Scientist: The target is polynucleotide kinase, with this sequence: MKIATWDIDGVIFLGEDLPGCTPRPNDFIITGRSFEEADETLEMLHERGIHNRVFFNPIPFHKKTRESSGIHKANTIIYLLRNGYDVVYHFEDDPIQEEIIEKMVPEIKVIRINHKNEIELENVRQGER

The starting design is an 87-residue minibinder: MKKKYLLIIYAGDDDMNVIDMDEEDKKKILESDELAAYLKEKLKDDPALFEELLSKIKALGENAKNFNLEFEDASGKRGGVLLVSED

Computed backbone of the complex, before any changes:
């Protein structure tokens, strides 16, 4: 089964009441958020009905950088590939992290979500769930 | 250099469909009968959602730059139609 990995910030969470992406049920979430942030992060995801497995950044909140977050995500994707998961796509919003992941894991396609300019975001939902 | 786009379509556990296109192809693909037929088949269990989703895509089509149309159908199948641009 082909799977994707999804960043949280700028992908699943856009801030305010803006709709973000919802991962497919069998996809993974890989975040630059540290383990210190895990309880709150999982609570927010569960509130949106998102129960995918989350790989948190092992680097403490105050020591991480955009670069170290990118390396964490690339290493996690490599780990998943080595364990037999057919990771094909990674969804990311940070161009620095995108570049790092593309360099370290050239066999996957990084899809960069761009919301800096005129981005139109819409949730299409039935009124009942 | 021509502006490039990715159209990404996914629903439930189905394989993700990723379509590379340039500006000329974007308008053609977003307004195409082929896309409509593809979405109709993916959403065959929820025709009302299909019609609403297709209507939103067509309303965005000519001026679309980036969009994310997240949905959940009547059977609980969740998915999205994403247009992302390479700036």
């Amino acid at each position: 089964m082909k799977i994707a990995t999804w960043d949280i910030d700028g992908v699943i969470f856009l801030g305010e009441d803006l709709p973000g992406c919802t991962p497919r049920p069998n996809d993974f979430i890989i975040t630059g958020r540290s383990f210190e942030e895990a309880d709150e992060t999982l609570e927010m995801l569960h509130e949106r009905g998102i129960h995918n497995r989350v790989f948190f950044n092992p680097i403490p909140f105050h020591k991480k950088t955009r670069e170290s977050s990118g390396i964490h995500k690339a290493n996690t994707i490599i780990y998943l590939l080595r364990n037999g998961y057919d990771v094909v796509y990674h969804f990311e919003d940070d161009p620095i992290q995108e570049e790092i992941i593309e360099k370290m894991v050239p066999e996957i396609k990084v899809i960069r979500i761009n919301h800096k300019n005129e981005i139109e975001l819409e949730n299409v939902r039935q009124g009942e769930r | 250099m021509k502006k490039k786009y990715l159209l990404i379509i996914y629903a439930g556990d189905d394989d993700m469909n990723v379509i590379d296109m340039d500006e000329e192809d974007k308008k053609k693909i977003l307004e195409s009968d082929e896309l409509a037929a593809y979405l109709k088949e993916k959403l065959k269990d929820d025709p009302a959602l299909f019609e609403e989703l297709l209507s939103k895509i067509k309303a965005l089509g000519e001026n679309a730059k980036n969009f994310n149309l997240e949905f959940e159908d009547a059977s609980g199948k969740r998915g999205g139609v994403l247009l992302v641009s390479e700036d």

How does it sit?

Colleague: Every structure here, and every gain, loss or lack of change, is computed rather than measured. Binder strand 3 pairs its backbone with target E120, E122 and V124, and helix 3 lies against the same stretch. Binder Y10, M16 and V18 cover a patch formed by target W6, R24, Y89 and F91, while binder L6 and L6's strand neighbour I8 meet target I111.

Scientist: What does D46→L do, in a binder loop?

Colleague: Predicted binding is much weaker. D46 has no lasting contact with the target, and the leucine variant cannot be placed reliably, so the contacts don't explain the loss. The starting design remains the baseline.

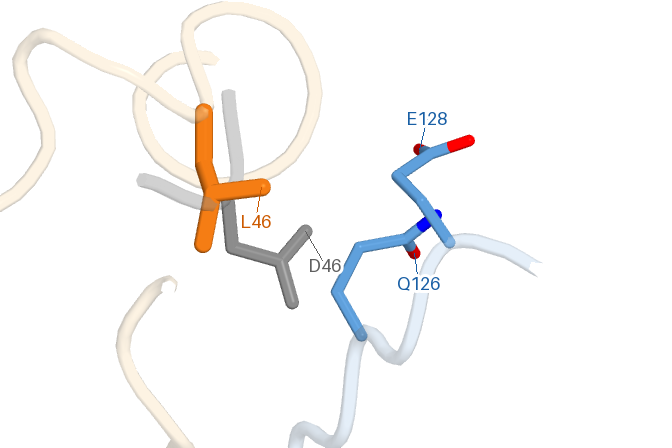
D46→L near target Q126 and E128, with the old side chain gray, the new one orange and target residues blue. Only one of the repeated predictions is pictured each time, with dashes for its possible hydrogen bonds; some don't hold up in repeat predictions, and the text doesn't count them.

Scientist: And E72→D in strand 3, with D87→V at the binder's tail?

Colleague: Predicted affinity falls. E72 forms a salt bridge with target R129, while D87 only grazes target N114. A shorter aspartate might not reach the arginine, but the variant's placement is uncertain and either substitution could be responsible.

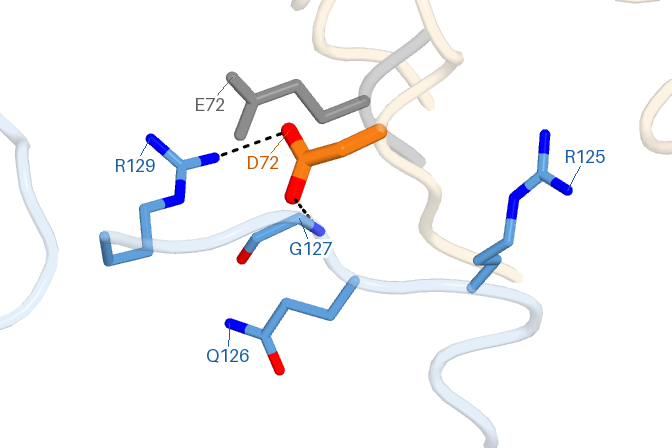
E72→D with target R125, Q126, G127 and R129.

Scientist: What about K56→Y in helix 3 and D73→S in strand 3?

Colleague: That pair is expected to hurt badly. K56 lies against target E122 and V124 and pairs its charge with E122, which tyrosine cannot do. D73 has no stable target contact. Losing the salt bridge may matter, though no dependable complex emerges and the two effects can't be separated.

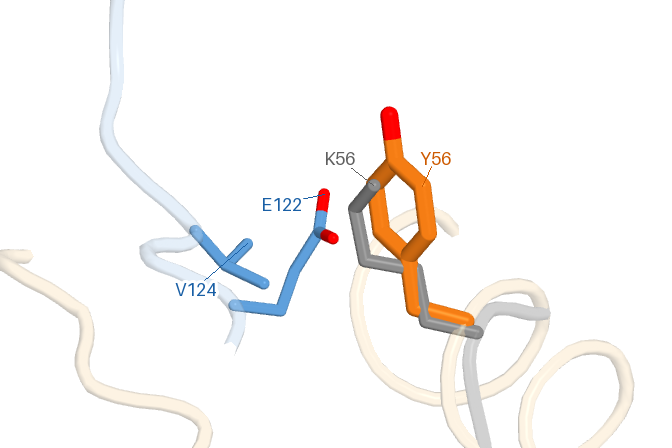
K56→Y, overlaid on the earlier design's pose, with target E122 and V124.

Scientist: Suppose the step is F67→Y, in strand 3.

Colleague: It is expected to reduce affinity. F67 rests against target E120. The added hydroxyl may be awkward to accommodate there, but the tyrosine's position is too uncertain to tell.

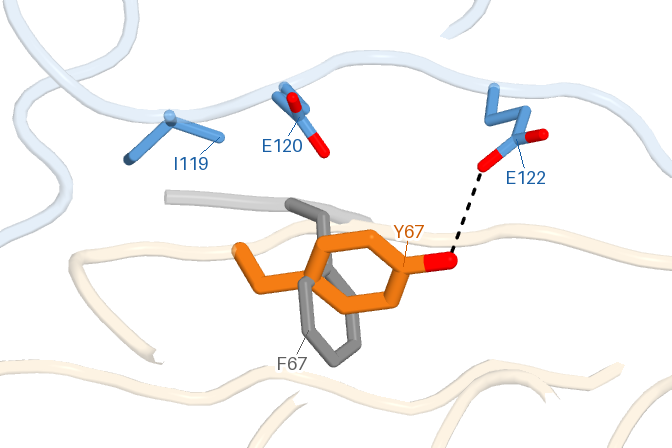
F67→Y beside target I119, E120 and E122.

Scientist: How does D73→V fare?

Colleague: Predicted affinity drops sharply. With no steady target partner for the aspartate and no reliable arrangement for the variant, the contacts offer no reason.

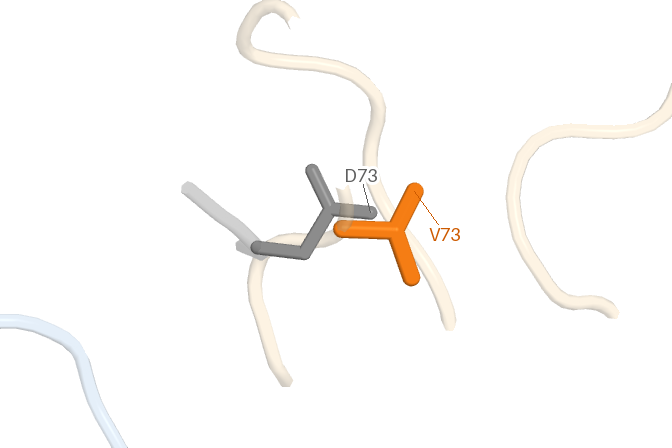
D73→V, with no target residue near enough to draw.

Scientist: And L53→K in helix 3, together with D87→N?

Colleague: Modelled binding is far weaker. L53 and D87 only brush target V124 and N114, respectively, and the variant has no clear binding position. A charge in place of leucine could disturb the helix's packing, but that substitution isn't isolated.

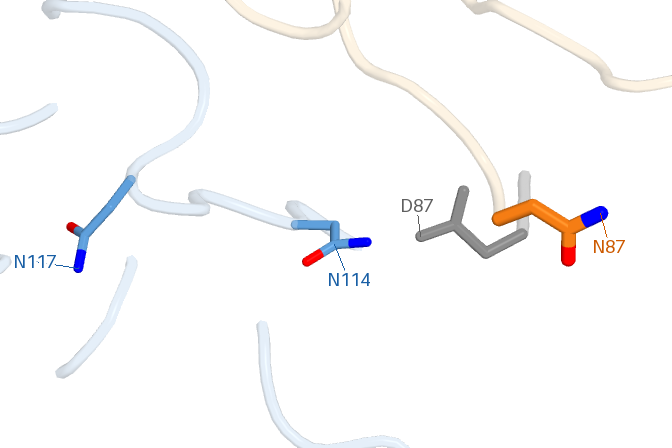
D87→N near target N114 and N117.

Scientist: What comes of L69→Y in strand 3?

Colleague: Computed affinity falls. L69 fits against target E122 and V124. An aromatic ring may be too bulky there, although there is no trustworthy structure to confirm it. The baseline is still the starting design.

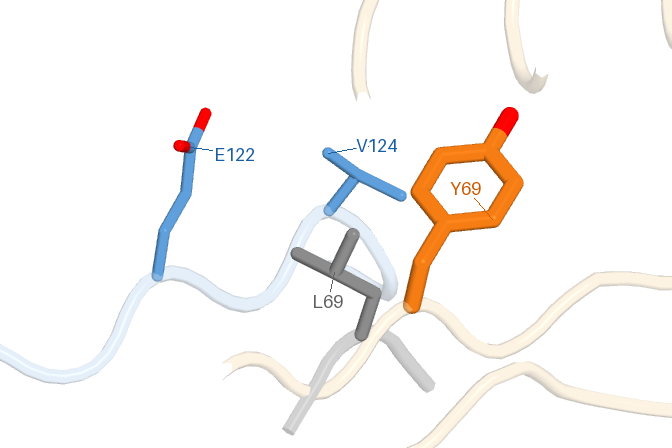
L69→Y with target E122 and V124.

Scientist: And its neighbour, E70→S?

Colleague: Predicted binding is much stronger. Serine gives up glutamate's hydrogen bond to target T22 but keeps the backbone pairing with target E122 and V124. Perhaps a small, neutral side chain avoids the cost of confining a charge where the strands meet. This becomes the baseline.

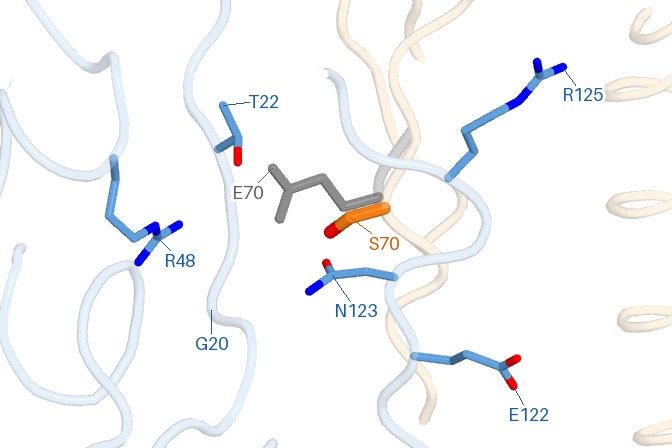
E70→S among target G20, T22, R48, E122, N123 and R125.

Scientist: From there, what about G80→Q in strand 4 and E86→Q in the tail?

Colleague: Predicted affinity rises. G80 has no steady contact, whereas Q80 lies against target C21 and T22 and hydrogen-bonds to the backbone of target G20 and T22. Position 86 merely shifts from grazing target K109 to grazing R112. Binder N66 and L83 also gain contacts with target H115. Glutamine's reach and amide seem suited to the target loop at T22, though credit belongs to the pair. Both carry forward.

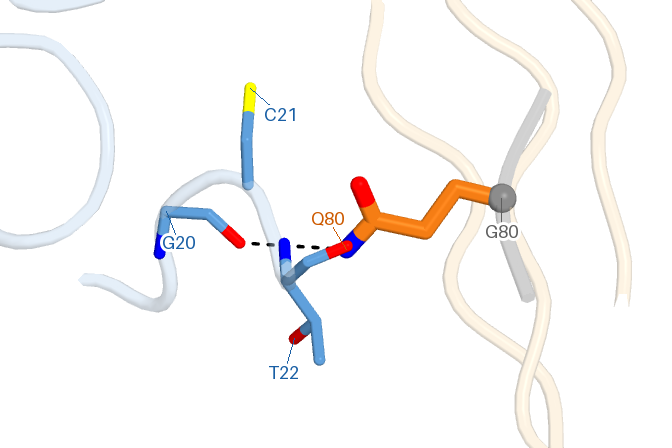
G80→Q beside target G20, C21 and T22.

Scientist: What does N66→S do in strand 3?

Colleague: Predicted binding is about the same. N66 contacts target H115, E118 and I119, with hydrogen bonds to the backbone of E118 and E120. Serine only skims H115 and I119, and binder L83 loses its bond to H115. Those contacts appear dispensable, but the baseline keeps N66.

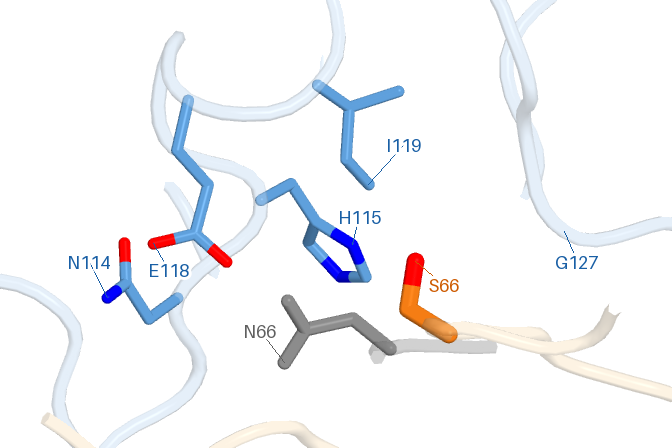
N66→S with target N114, H115, E118, I119 and G127.

Scientist: And L60→A in helix 3, combined with L69→G?

Colleague: Together they are expected to reduce affinity greatly. Alanine loses most of L60's packing against target E120, while position 69 hardly touches target E122 before or after. Binder Q80 loses its bond to target G20 and its packing on T22, and binder N66 trades contact with target H115 for a bond to N114's backbone. Removing both leucines may loosen the support between helix and strand.

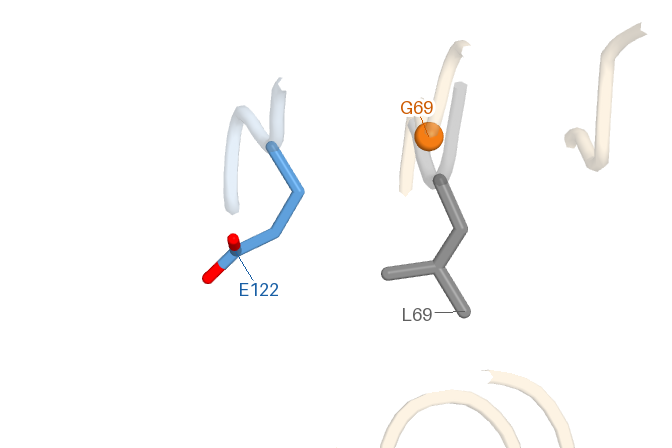
L69→G next to target E122.

Scientist: How about L6→V in strand 1 with D13→E in a loop?

Colleague: Computed affinity holds level. Valine loses L6's contacts with target K109 and I111. Glutamate still touches target P25 but loses D13's hydrogen bonds to target N26, and binder N66 and L83 lose their contacts with target H115. New salt bridges may compensate, from binder K2 to target E98 and E102 and from binder D20 to target K109. Neither substitution is kept.

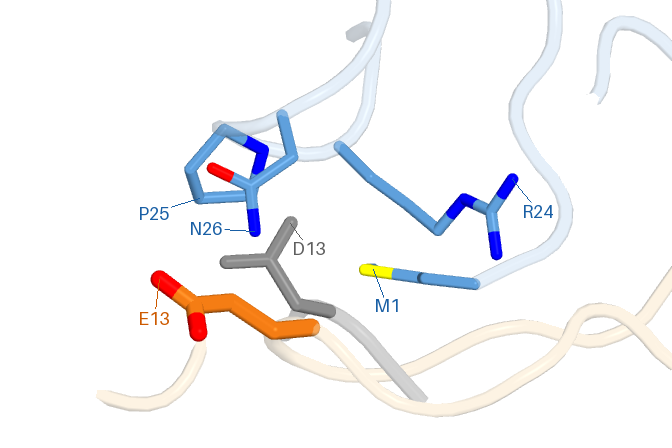
D13→E with target M1, R24, P25 and N26.

Scientist: What does D73→V do on this baseline?

Colleague: Predicted binding is essentially unchanged. D73 just brushes target G127 and E128, and valine makes no lasting contact. The same substitution is expected to hurt the starting design badly, so its effect seems to depend on the rest of the binder. D73 stays.

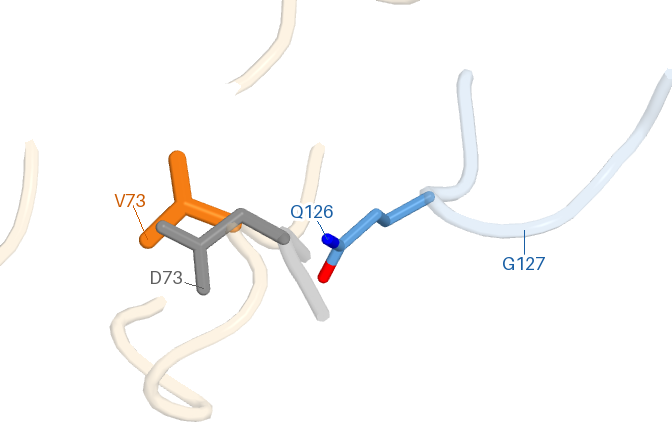
D73→V near target Q126 and G127.

Scientist: And K56→R?

Colleague: It is expected neither to help nor to hurt. Arginine preserves the salt bridge to target E122 without lysine's packing against target E122 and V124, suggesting that charge matters more than shape here. The baseline retains lysine.

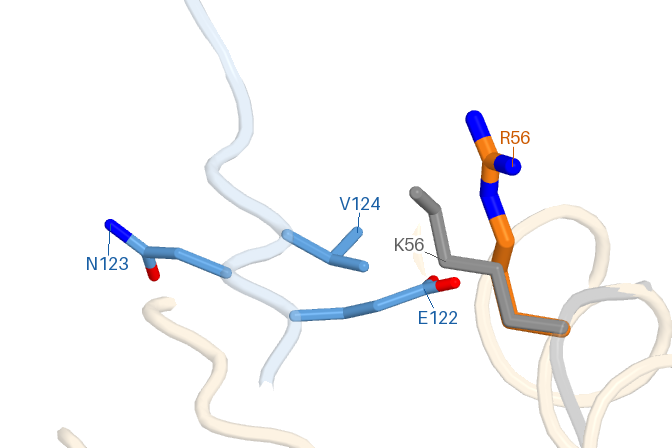
K56→R beside target E122, N123 and V124.

Scientist: What if the step combines L6→Y and D73→E?

Colleague: Predicted affinity stays about where it is. Tyrosine keeps the packing against target K109 and I111 and adds a hydrogen bond to K109. E73 loses aspartate's faint contacts, and binder Q86 gains a bond to the backbone of target R112. Such bonds may do little more than replace bonds to water. Neither substitution is adopted.

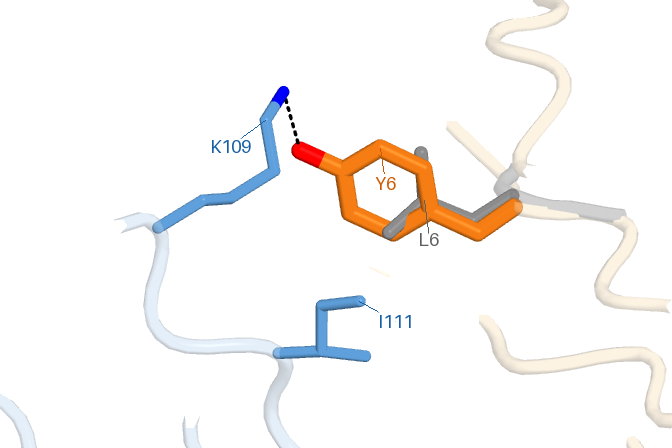
L6→Y with target K109 and I111.

Scientist: And V18→S in strand 2, along with Q80→G?

Colleague: Predicted binding weakens greatly. Serine still meets target Y89 and adds a hydrogen bond to it, but glycine loses Q80's hold on target G20, C21 and T22. Binder D13 also loses contacts with target P25 and N26, while binder D20 gains a salt bridge to target K109. This fits a useful role for Q80, though losing the nonpolar valine could matter too. The baseline stands.

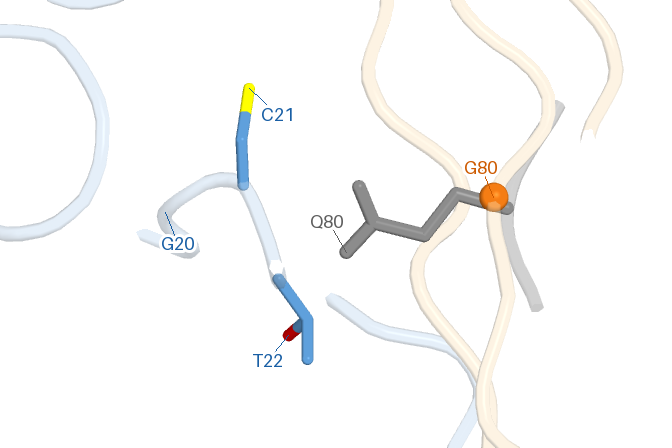
Q80→G beside target G20, C21 and T22.

Scientist: What about A74→Q, in a loop?

Colleague: There is no real change in predicted affinity. Alanine scarcely reaches target G127, and the longer glutamine finds no steady partner, so it isn't kept.

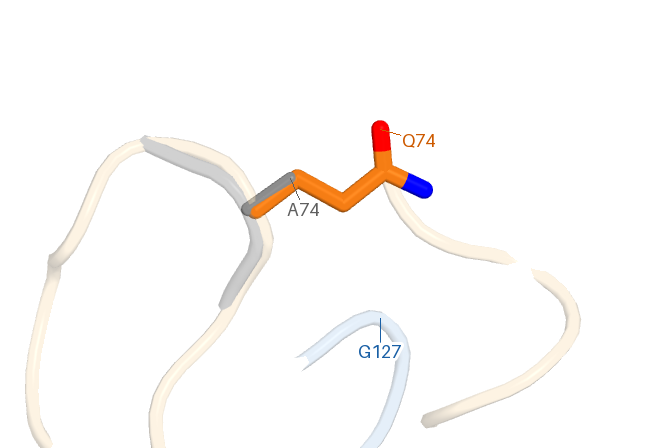
A74→Q near target G127.

Scientist: Which design comes out best overall?

Colleague: The one carrying E70→S, G80→Q and E86→Q, with a confidently modelled interface and much stronger predicted binding than the start: MKKKYLLIIYAGDDDMNVIDMDEEDKKKILESDELAAYLKEKLKDDPALFEELLSKIKALGENAKNFNLSFEDASGKRGQVLLVSQD

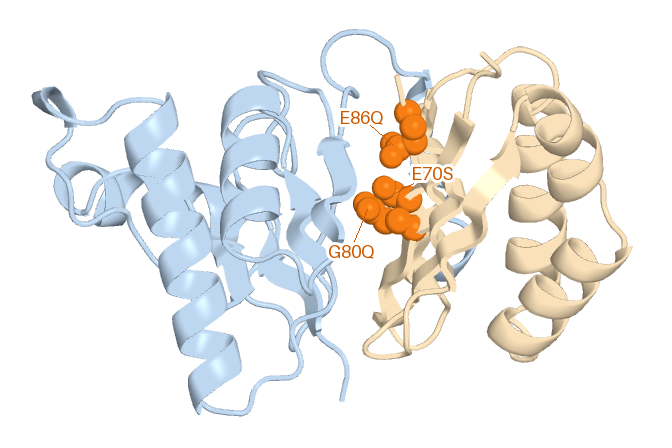
The final complex, with the target pale blue, the binder pale orange and side chains that differ from the start as orange spheres.

Scientist: So what does this target want from a binder?

Colleague: The predictions favor a strand that pairs with the backbone of target E120, E122 and V124, using binder N68 and a small, neutral serine at 70. Alongside it, they favor a positive residue at 56 facing target E122, and phenylalanine over tyrosine at 67. Glutamine at 80 appears to suit the target's G20 to T22 loop, although it never changes alone. Binder Y10, M16 and V18 cover the target's aromatic patch, with no alternatives tried for the first two.

Binder positions 6, 13, 66 and 74 look more tolerant, and extra hydrogen bonds don't guarantee stronger predicted binding. The predictions argue against leucine at 46, tyrosine at 69, and trimming L60 and L69 together, and they accept valine at 73 only in the improved design.